Editing a minibinder against a bacterial COQ10 START domain protein

The target was a bacterial coenzyme Q-binding protein COQ10 START domain-containing protein.

Target sequence: MHKTNSIIMQAPKMAIFETAANLELWPKILPHYRYIHYLDRSPNCNVVVMAAKRSGIPISWTSEQVIDAEKVEIRFHHLKAFTKGMRVVWTFHDTPGGIRVEIMHDLQFRMKFLAPIADMIIGGFFIHNIANKTLRCMKAYVEARANKVAA

Starting binder sequence: ESKLIRLFKLVIKMFKIVKGDDEEVQDFIELIQALLESLEKYDDEEIKKFFSAKDQAKLAQWAINAADEDDDEDNEEKKEVKKELEELLKQ

Backbone model:
């Protein structure tokens, strides 16, 4: 499974990056996130339980989060359960219209016969909806803050 | 009971029969069981918004293919679950 979601945000790149990296903020600005619970915390590397919902249907996962300020990237690696081994990368690209924020999800299943069904449920039903809503809500938040500062 | 709820129950049952001792399959079953519990409060019209008829047919066919790829031809429970999945495809 490989899935990419993106949106253009008209806000400073580092403001977007800092907002995306700060998982404590997520349940406060992303209505589909139920909670964030840190299992281990440091400035650039965290182990975190992330809980979201899709149309009232709950889902949660445990990830290692790496915040790479030099590359301006945020990376997640799923540690447990069916999505164990999933890699998630947030990247931030300058474009004439603003910053293109991209979320890439990559997961390979050992049992190949599971891949089509898992791709439909994990990739199509959960990831597509949750990632797009995250991008839309974060765009609204960071652009509103940028407009107040620039005006 | 909605068609999708019955479908998920049959999918869980089939994978338990075919690959029930595999750790990745057990994790998949746990995911589907959690999804099933959340979906049981919805009726068929609501569930169609989540999983189309085409998605449901794909799911049924995948479970049938898993049964066909399994070499335990004498498993009566597997044969029965496969028949029920085939009946769902005709609806």
């Amino acid at each position: 499974m490989h899935k990419t979601n993106s949106i253009i945000m008209q806000a400073p790149k580092m403001a977007i990056f800092e907002t995306a990296a700060n998982l404590e903020l997520w349940p406060k600005i992303l209505p589909h996130y139920r909670y964030i619970h840190y299992l281990d915390r440091s400035p650039n590397c965290n182990v975190v339980v992330m809980a979201a919902k899709r149309s009232g249907i709950p889902i949660s996962w445990t990830s290692e989060q790496v915040i790479d300020a030099e590359k301006v990237e945020i990376r997640f690696h799923h540690l447990k359960a069916f999505t164990k081994g999933m890699r998630v990368v947030w990247t931030f690209h300058d474009t004439p219209g603003g910053i293109r924020v991209e979320i890439m999800h990559d997961l390979q299943f050992r049992m190949k016969f599971l891949a089509p069904i898992a791709d439909m449920i994990i990739g199509g039903f959960f990831i597509h909806n949750i990632a797009n809503k995250t991008l839309r809500c974060m765009k609204a938040y960071v652009e509103a803050r940028a407009n107040k500062v620039a005006a | 009971e909605s068609k999708l709820i019955r479908l998920f129950k049959l999918v869980i049952k089939m994978f338990k029969i075919v690959k029930g001792d595999d750790e990745e399959v057990q994790d998949f079953i746990e995911l589907i069981q959690a999804l099933l519990e959340s979906l049981e409060k919805y009726d068929d019209e609501e569930i169609k918004k989540f999983f189309s008829a085409k998605d449901q047919a794909k799911l049924a066919q995948w479970a049938i293919n898993a049964a066909d790829e399994d070499d335990d031809e004498d498993n009566e429970e597997k044969k029965e679950v496969k028949k029920e999945l085939e009946e769902l495809l005709k609806q």

All structures and effects on binding were predicted computationally, and none was measured.

The first binder variant was p.Asp22Tyr + p.Glu24Met + p.Tyr42His + p.Phe51Val. Asp22 had formed a salt bridge with target Arg110, Glu24 and Tyr42 had hydrogen-bonded to the target backbone at Arg110/Met111 and Ser55 respectively, and Phe51 had touched target Phe125. The combination was predicted to be strongly deleterious. No reliable binding arrangement emerged, possibly because several polar anchors went at once. The starting sequence remained the working design.

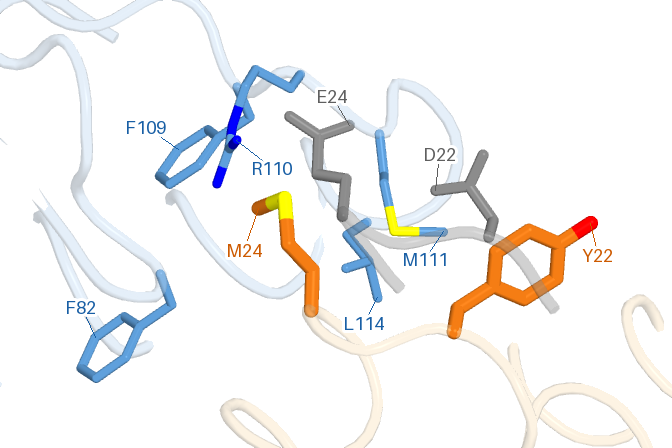
Binder edits p.Glu24Met + p.Asp22Tyr, with old side chains gray, new ones orange, and target residues including Arg110 and Met111 blue. Here and below, any dashes link polar atoms that lie close in one sampled model; the text follows the consensus of the predictions, so the two can differ.

Next came p.Lys19Arg + p.Leu39Arg + p.Lys41Glu + p.Glu69His. Lys19 had rested against target Met111 and Phe113, and Leu39 against target Ile57; the other two had little or no contact. Predicted affinity was much lower. The binder could not be placed with confidence, which left the cause unresolved.

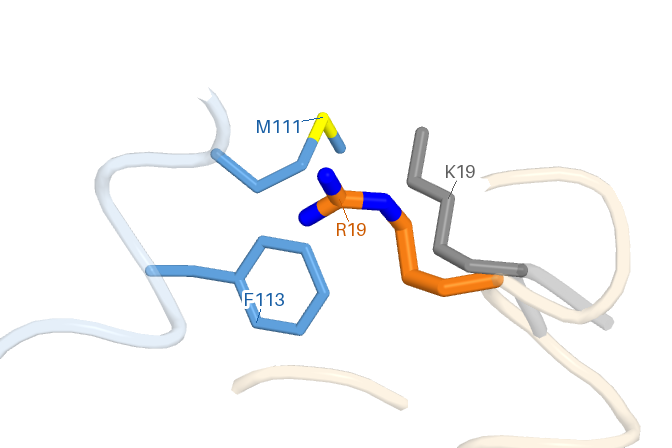
Edit p.Lys19Arg, overlaid on the earlier design's pose, near target Met111 and Phe113.

In p.Glu24Gln + p.Leu39Arg + p.Asp55Glu + p.Leu59Ala, the old residues had contacted the target's Arg110 loop, Ile57, Met120 and Ile117/Met120, respectively. This variant was expected to hurt binding. Gln24 kept the backbone hydrogen bonds and Glu55 still met target Met120, but Arg39 had no stable partner and Ala59 hardly reached the target. Reduced hydrophobic contact was a plausible cause.

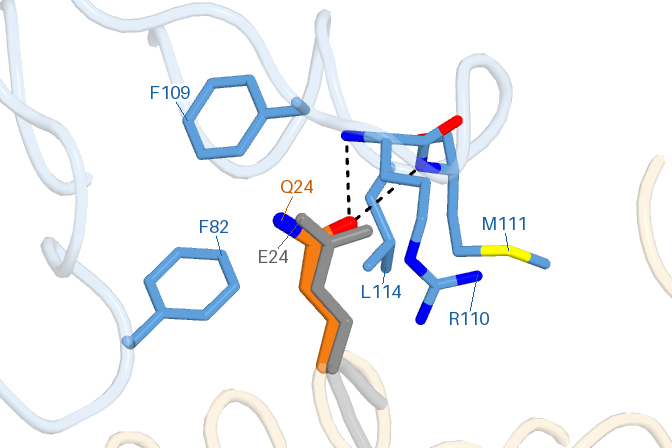
Edit p.Glu24Gln among target Phe82, Phe109, Arg110, Met111 and Leu114.

Variant p.Phe8Trp + p.Phe50Met + p.Phe51Met replaced three phenylalanines. Phe8 had grazed target Ile121, while Phe50 and Phe51 had both lain against target Phe125. The result was computed to be highly unfavorable. No dependable pose was found; flexible methionines may have been poor substitutes for flat rings, or the tryptophan may have crowded the binder's fold.

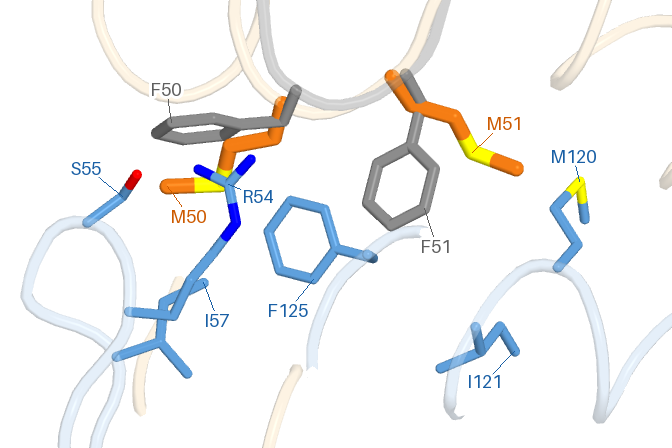
Edits p.Phe50Met + p.Phe51Met near target Ser55, Ile57 and Phe125.

For p.Asp27Ser + p.Phe28Leu + p.Phe50Leu, the earlier target partners were Ala81 and Phe82 for Asp27; Phe82, Leu114 and Ile117 for Phe28; and Ser55, Ile57 and Phe125 for Phe50. Predicted affinity fell far below that of the working design. Ser27 retained only target Phe82, Leu28 only Ile117, and Leu50 only Phe125, suggesting that together they covered too little surface.

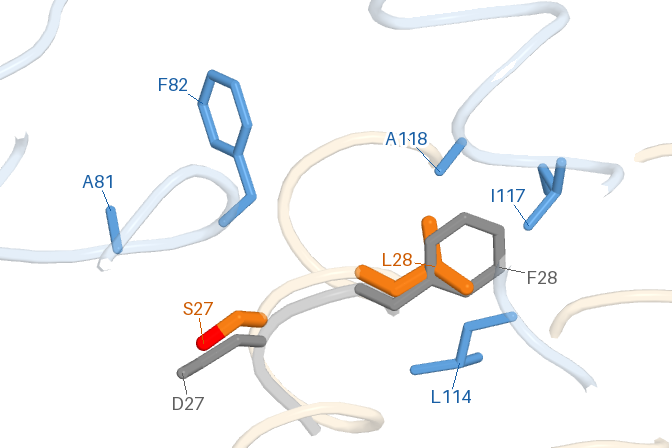
Edits p.Phe28Leu + p.Asp27Ser beside target Ala81, Phe82, Leu114 and Ile117.

The edits p.Glu24Ala + p.Ile32Ala + p.Leu35Ser + p.Lys41Arg followed. Glu24 had held the target's Arg110 loop, Ile32 had met target Ile121, Leu35 had touched target Ile57 and Phe125, and Lys41 had brushed target Gly56. They were expected to hurt binding badly. The binder's position became uncertain, perhaps because the shortened side chains gave up both hydrogen bonds and nonpolar packing.

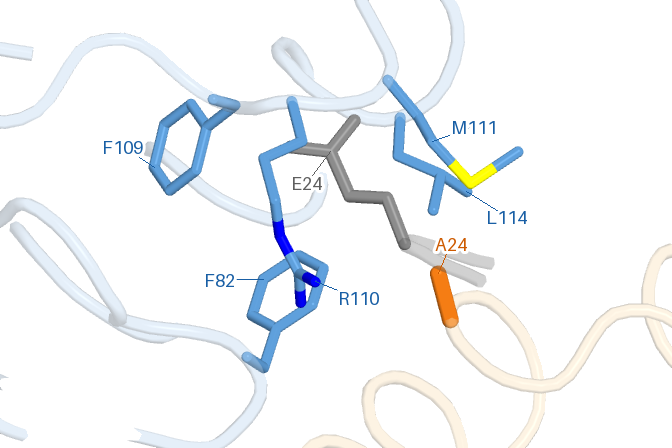
Edit p.Glu24Ala with target Phe82, Phe109, Arg110 and Met111.

Variant p.Asp22Ala + p.Glu24Thr + p.Leu39Lys changed both acidic residues at target Arg110, along with a leucine on target Ile57. It was predicted to be severely deleterious. There was no trustworthy pose to inspect, though removing negative charge beside an arginine could have contributed.

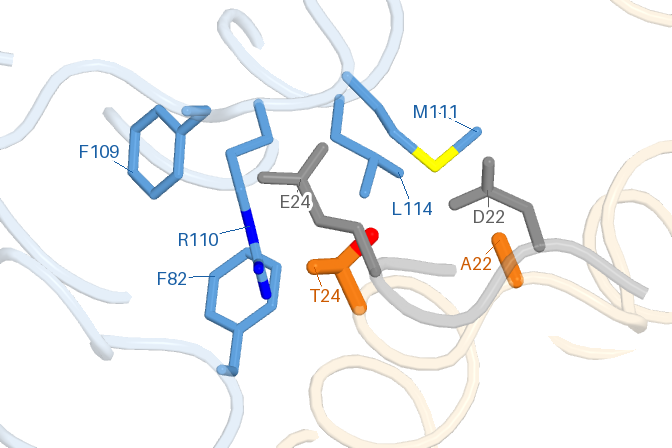
Edits p.Glu24Thr + p.Asp22Ala near target Phe109, Arg110 and Met111.

The single edit p.Glu24Pro replaced the glutamate that had hydrogen-bonded to the backbone of target Arg110 and Met111. Predicted affinity was lower. Proline still touched both residues but made neither bond, and it lost target Phe82, Phe109 and Leu114. The salt bridge to target Arg110 moved from binder Asp22 to Asp27. The position appeared to need a longer side chain that could accept hydrogen bonds.

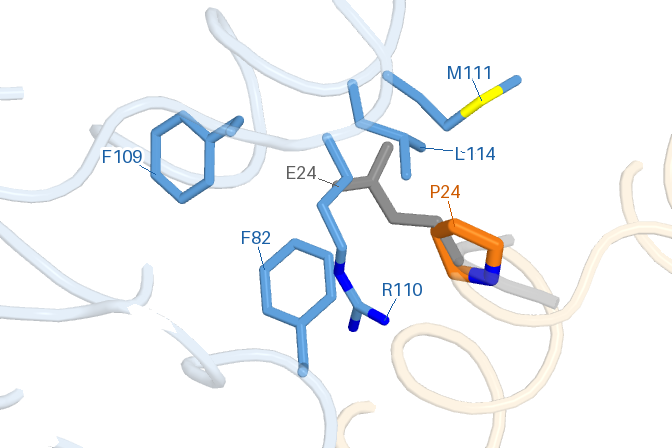
Edit p.Glu24Pro with target Phe82, Phe109, Arg110, Met111 and Leu114.

In p.Asp27Thr + p.Phe28Trp + p.Leu35Lys + p.Asp55Arg, Asp27 and Phe28 had shared target Phe82, Leu35 had met target Ile57 and Phe125, and Asp55 had touched target Met120. The set was computed to be very unfavorable. No convincing complex formed. Burying Lys35 against nonpolar residues was one possible cost, but it was not tested alone.

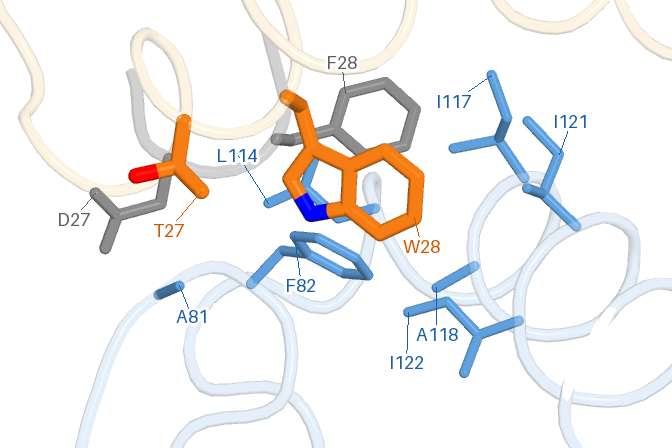
Edits p.Phe28Trp + p.Asp27Thr near target Ala81, Phe82, Leu114 and Ile117.

Edit p.Tyr42His was then made alone, removing the tyrosine that had hydrogen-bonded to the backbone of target Ser55. It was predicted to be beneficial and gave the new working design. His42 had no steady target contact, but binder Phe28 gained target Ile121, and binder Leu31 traded target Phe82 for Ile121 and Phe126. The benefit may have come from a reseating of the binder's second helix. This also pointed to the other edits as the trouble in the first variant.

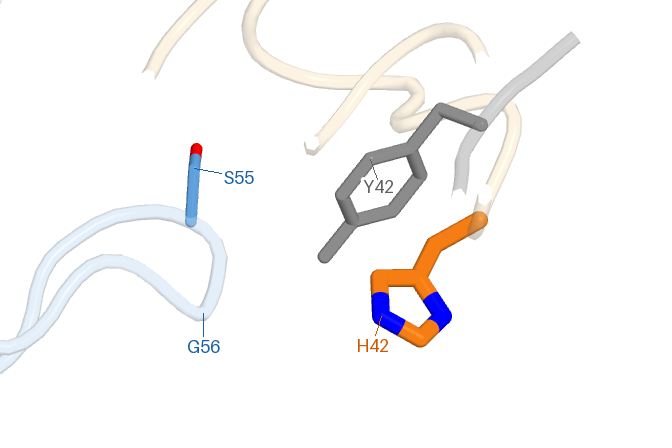
Edit p.Tyr42His beside target Ser55 and Gly56.

On that background came p.Asp22Arg + p.Ile32Lys + p.Leu35Val + p.Phe50Tyr. Asp22 had paired with target Arg110, Ile32 had skimmed target Ile121, and Leu35 and Phe50 had both contacted target Phe125. Predicted affinity was far lower. The pose was unreliable; repulsion between arginines and a lysine near hydrophobic surface were both possible reasons.

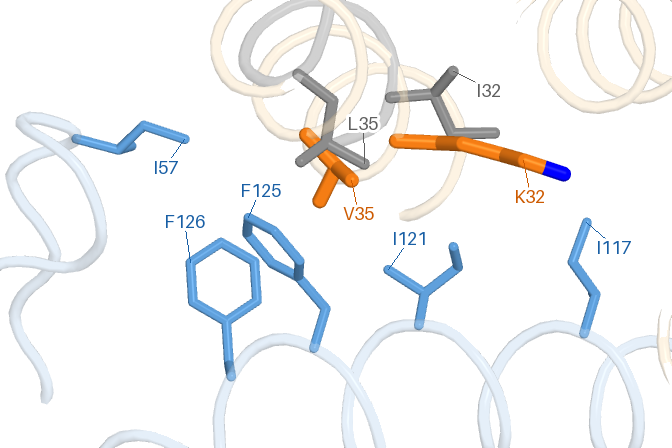
Edits p.Leu35Val + p.Ile32Lys near target Ile121, Phe125 and Phe126.

Variant p.Leu35Phe + p.Phe50His + p.Asp55Ala + p.Leu59Ile altered residues facing the target's helical stretch: Leu35 on Ile121, Phe125 and Phe126, Phe50 on Met120, Gly124 and Phe125, Asp55 marginally on Met120, and Leu59 on Ile117. It was expected to hurt considerably. His50 added a hydrogen bond to the target Met120 backbone, but binder positions 28, 31 and 35 all lost target Ile121. The bulkier Phe35 may have displaced their helix.

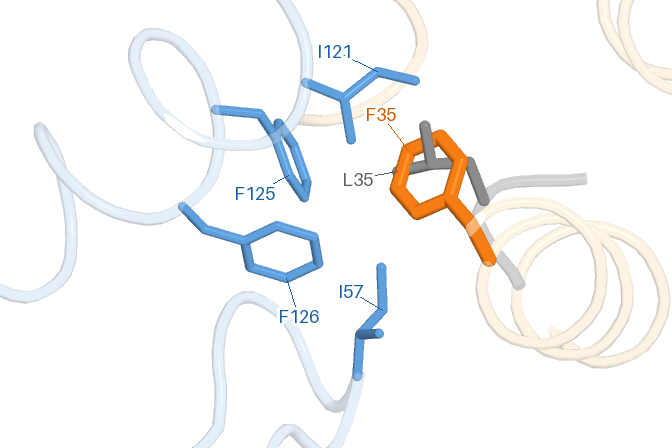
Edit p.Leu35Phe among target Ile57, Ile121, Phe125 and Phe126.

The binder's fourth helix received p.Asp55Arg + p.Trp62Glu + p.Ala63Leu. Trp62 had contacted target Phe113, Leu114 and Ile117 and hydrogen-bonded to the Phe113 backbone, Asp55 had just reached target Met120, and Ala63 had no stable partner. The variant was computed to be favorable and became the working design. Glu62 lay against target Pro116 and Ile117, Leu63 reached Ile117, and Arg55 stayed marginal. Binder Glu24 exchanged its hydrogen bond to the target Arg110 backbone for a salt bridge. The added leucine packing may have helped, although no edit was isolated.

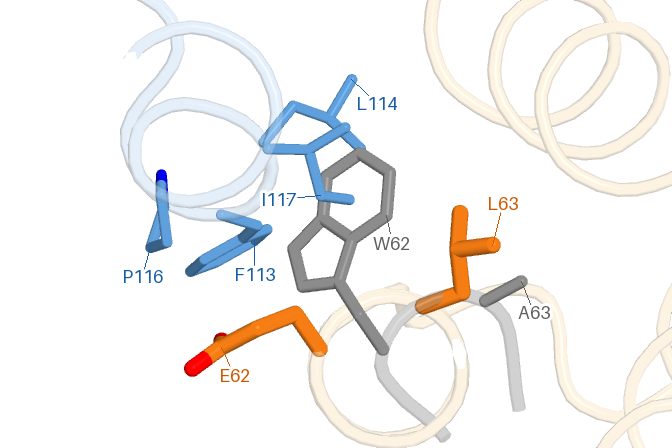
Edits p.Trp62Glu + p.Ala63Leu with target Phe113, Leu114, Pro116 and Ile117.

In p.Phe28Ser + p.Phe50Leu + p.Glu69Thr, Phe28 had sat among target Phe82, Ala118, Ile121 and Ile122, Phe50 on target Met120, Gly124 and Phe125, and Glu69 on target Phe113. The prediction was strongly deleterious. Ser28 made only glancing contacts and Leu50 lost target Met120, while Thr69 kept its partner. Lost packing at either phenylalanine site could have been responsible.

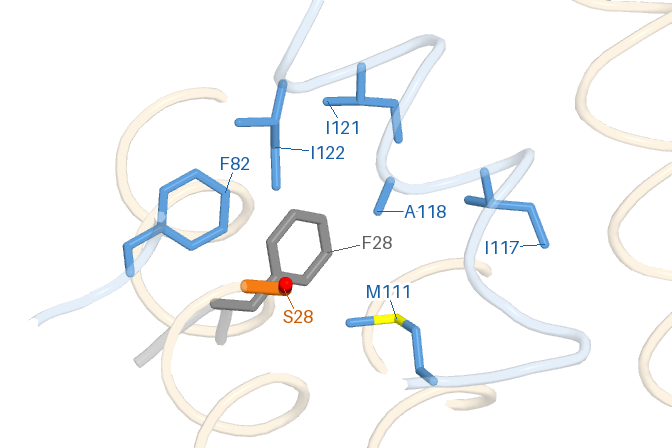
Edit p.Phe28Ser near target Phe82, Ala118, Ile121 and Ile122.

Next was p.Lys19Gly + p.Phe28Gln + p.Asp44Asn + p.Glu62Asp. Lys19 had grazed target Leu114, Phe28 had occupied the same nonpolar patch, Asp44 had hydrogen-bonded to target Ser55, and Glu62 had touched target Pro116 and Ile117. Predicted affinity was higher, and all four edits were carried forward. Gln28 kept only target Ile122, Asn44 added a bond to the target Ser55 backbone, and Asp62 held the previous contacts. Binder Glu24 regained its backbone bond to target Arg110 in place of the salt bridge. These bonds may have offset the lost packing, and a ring at position 28 was evidently dispensable here.

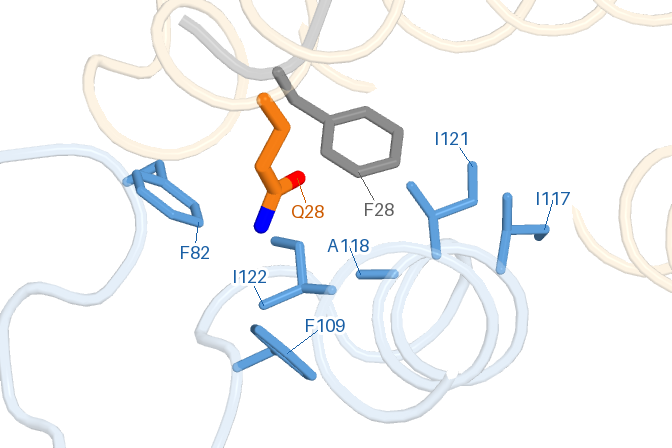
Edit p.Phe28Gln near target Phe82, Phe109, Ile121 and Ile122.

Variant p.Phe15Ala + p.Gln28Glu + p.Glu46Pro followed. Phe15 had covered target Leu114 and Ile117, Gln28 had met target Ile122, and Glu46 had made a salt bridge to target Arg54 and a hydrogen bond to Ser55. It was computed to be markedly unfavorable. Ala15 scarcely reached the target, Pro46 made neither polar interaction, and Glu28 put a charge against target Ile122. Any of these could have mattered.

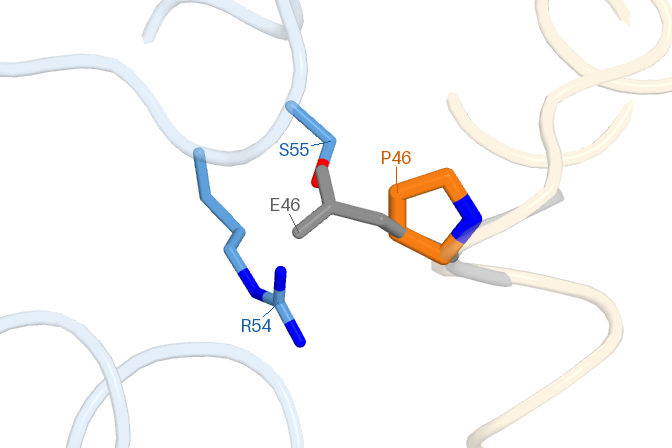
Edit p.Glu46Pro beside target Arg54 and Ser55.

In p.Ile5Gln + p.Val18Ile + p.Ala34Ser, Ile5 had no consistent contact, Val18 had touched target Leu114, and Ala34 had brushed target Ile57. The variant was predicted to be roughly neutral and was not kept. The new residues made much the same contacts, which probably explained the lack of change.

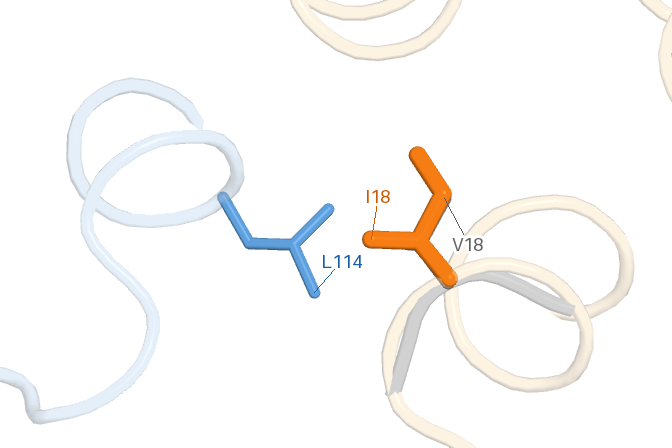
Edit p.Val18Ile next to target Leu114.

The best design overall carried p.Lys19Gly + p.Phe28Gln + p.Tyr42His + p.Asp44Asn + p.Asp55Arg + p.Trp62Asp + p.Ala63Leu. Its interface was modelled with confidence, and its predicted affinity was much higher than at the start.

Final binder sequence: ESKLIRLFKLVIKMFKIVGGDDEEVQDQIELIQALLESLEKHDNEEIKKFFSAKRQAKLAQDLINAADEDDDEDNEEKKEVKKELEELLKQ

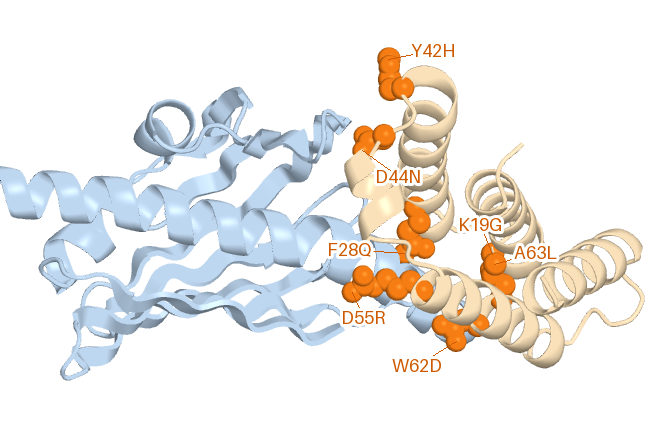
The final complex, with the target pale blue, the binder pale orange and side chains differing from the start as orange spheres.

The predictions favored hydrophobic cover along the target's helical stretch from Phe113 to Phe126. Binder Phe15, Leu59 and Leu63 gathered around target Ile117, while binder Leu31, Ile32, Leu35, Phe50 and Phe51 covered the region of target Ile121, Phe125 and Phe126. Leucine at 35 and phenylalanine at 50 and 51 looked worth keeping, although they were only ever replaced alongside other edits.

Polar anchors were favored around that patch: an acidic binder residue at 22 and a long hydrogen-bond acceptor at 24 for the target's Arg110 loop, and binder Asn44 and Glu46 for target Ser55 and Arg54. Histidine was preferred to tyrosine at binder position 42, and the best design accommodated glutamine at 28 and aspartate at 62 in place of large aromatics. The predictions argued against proline at 24 and, less directly, against positive charge at binder positions 22, 32, 35 or 39 and against shrinking several hydrophobic contact residues together.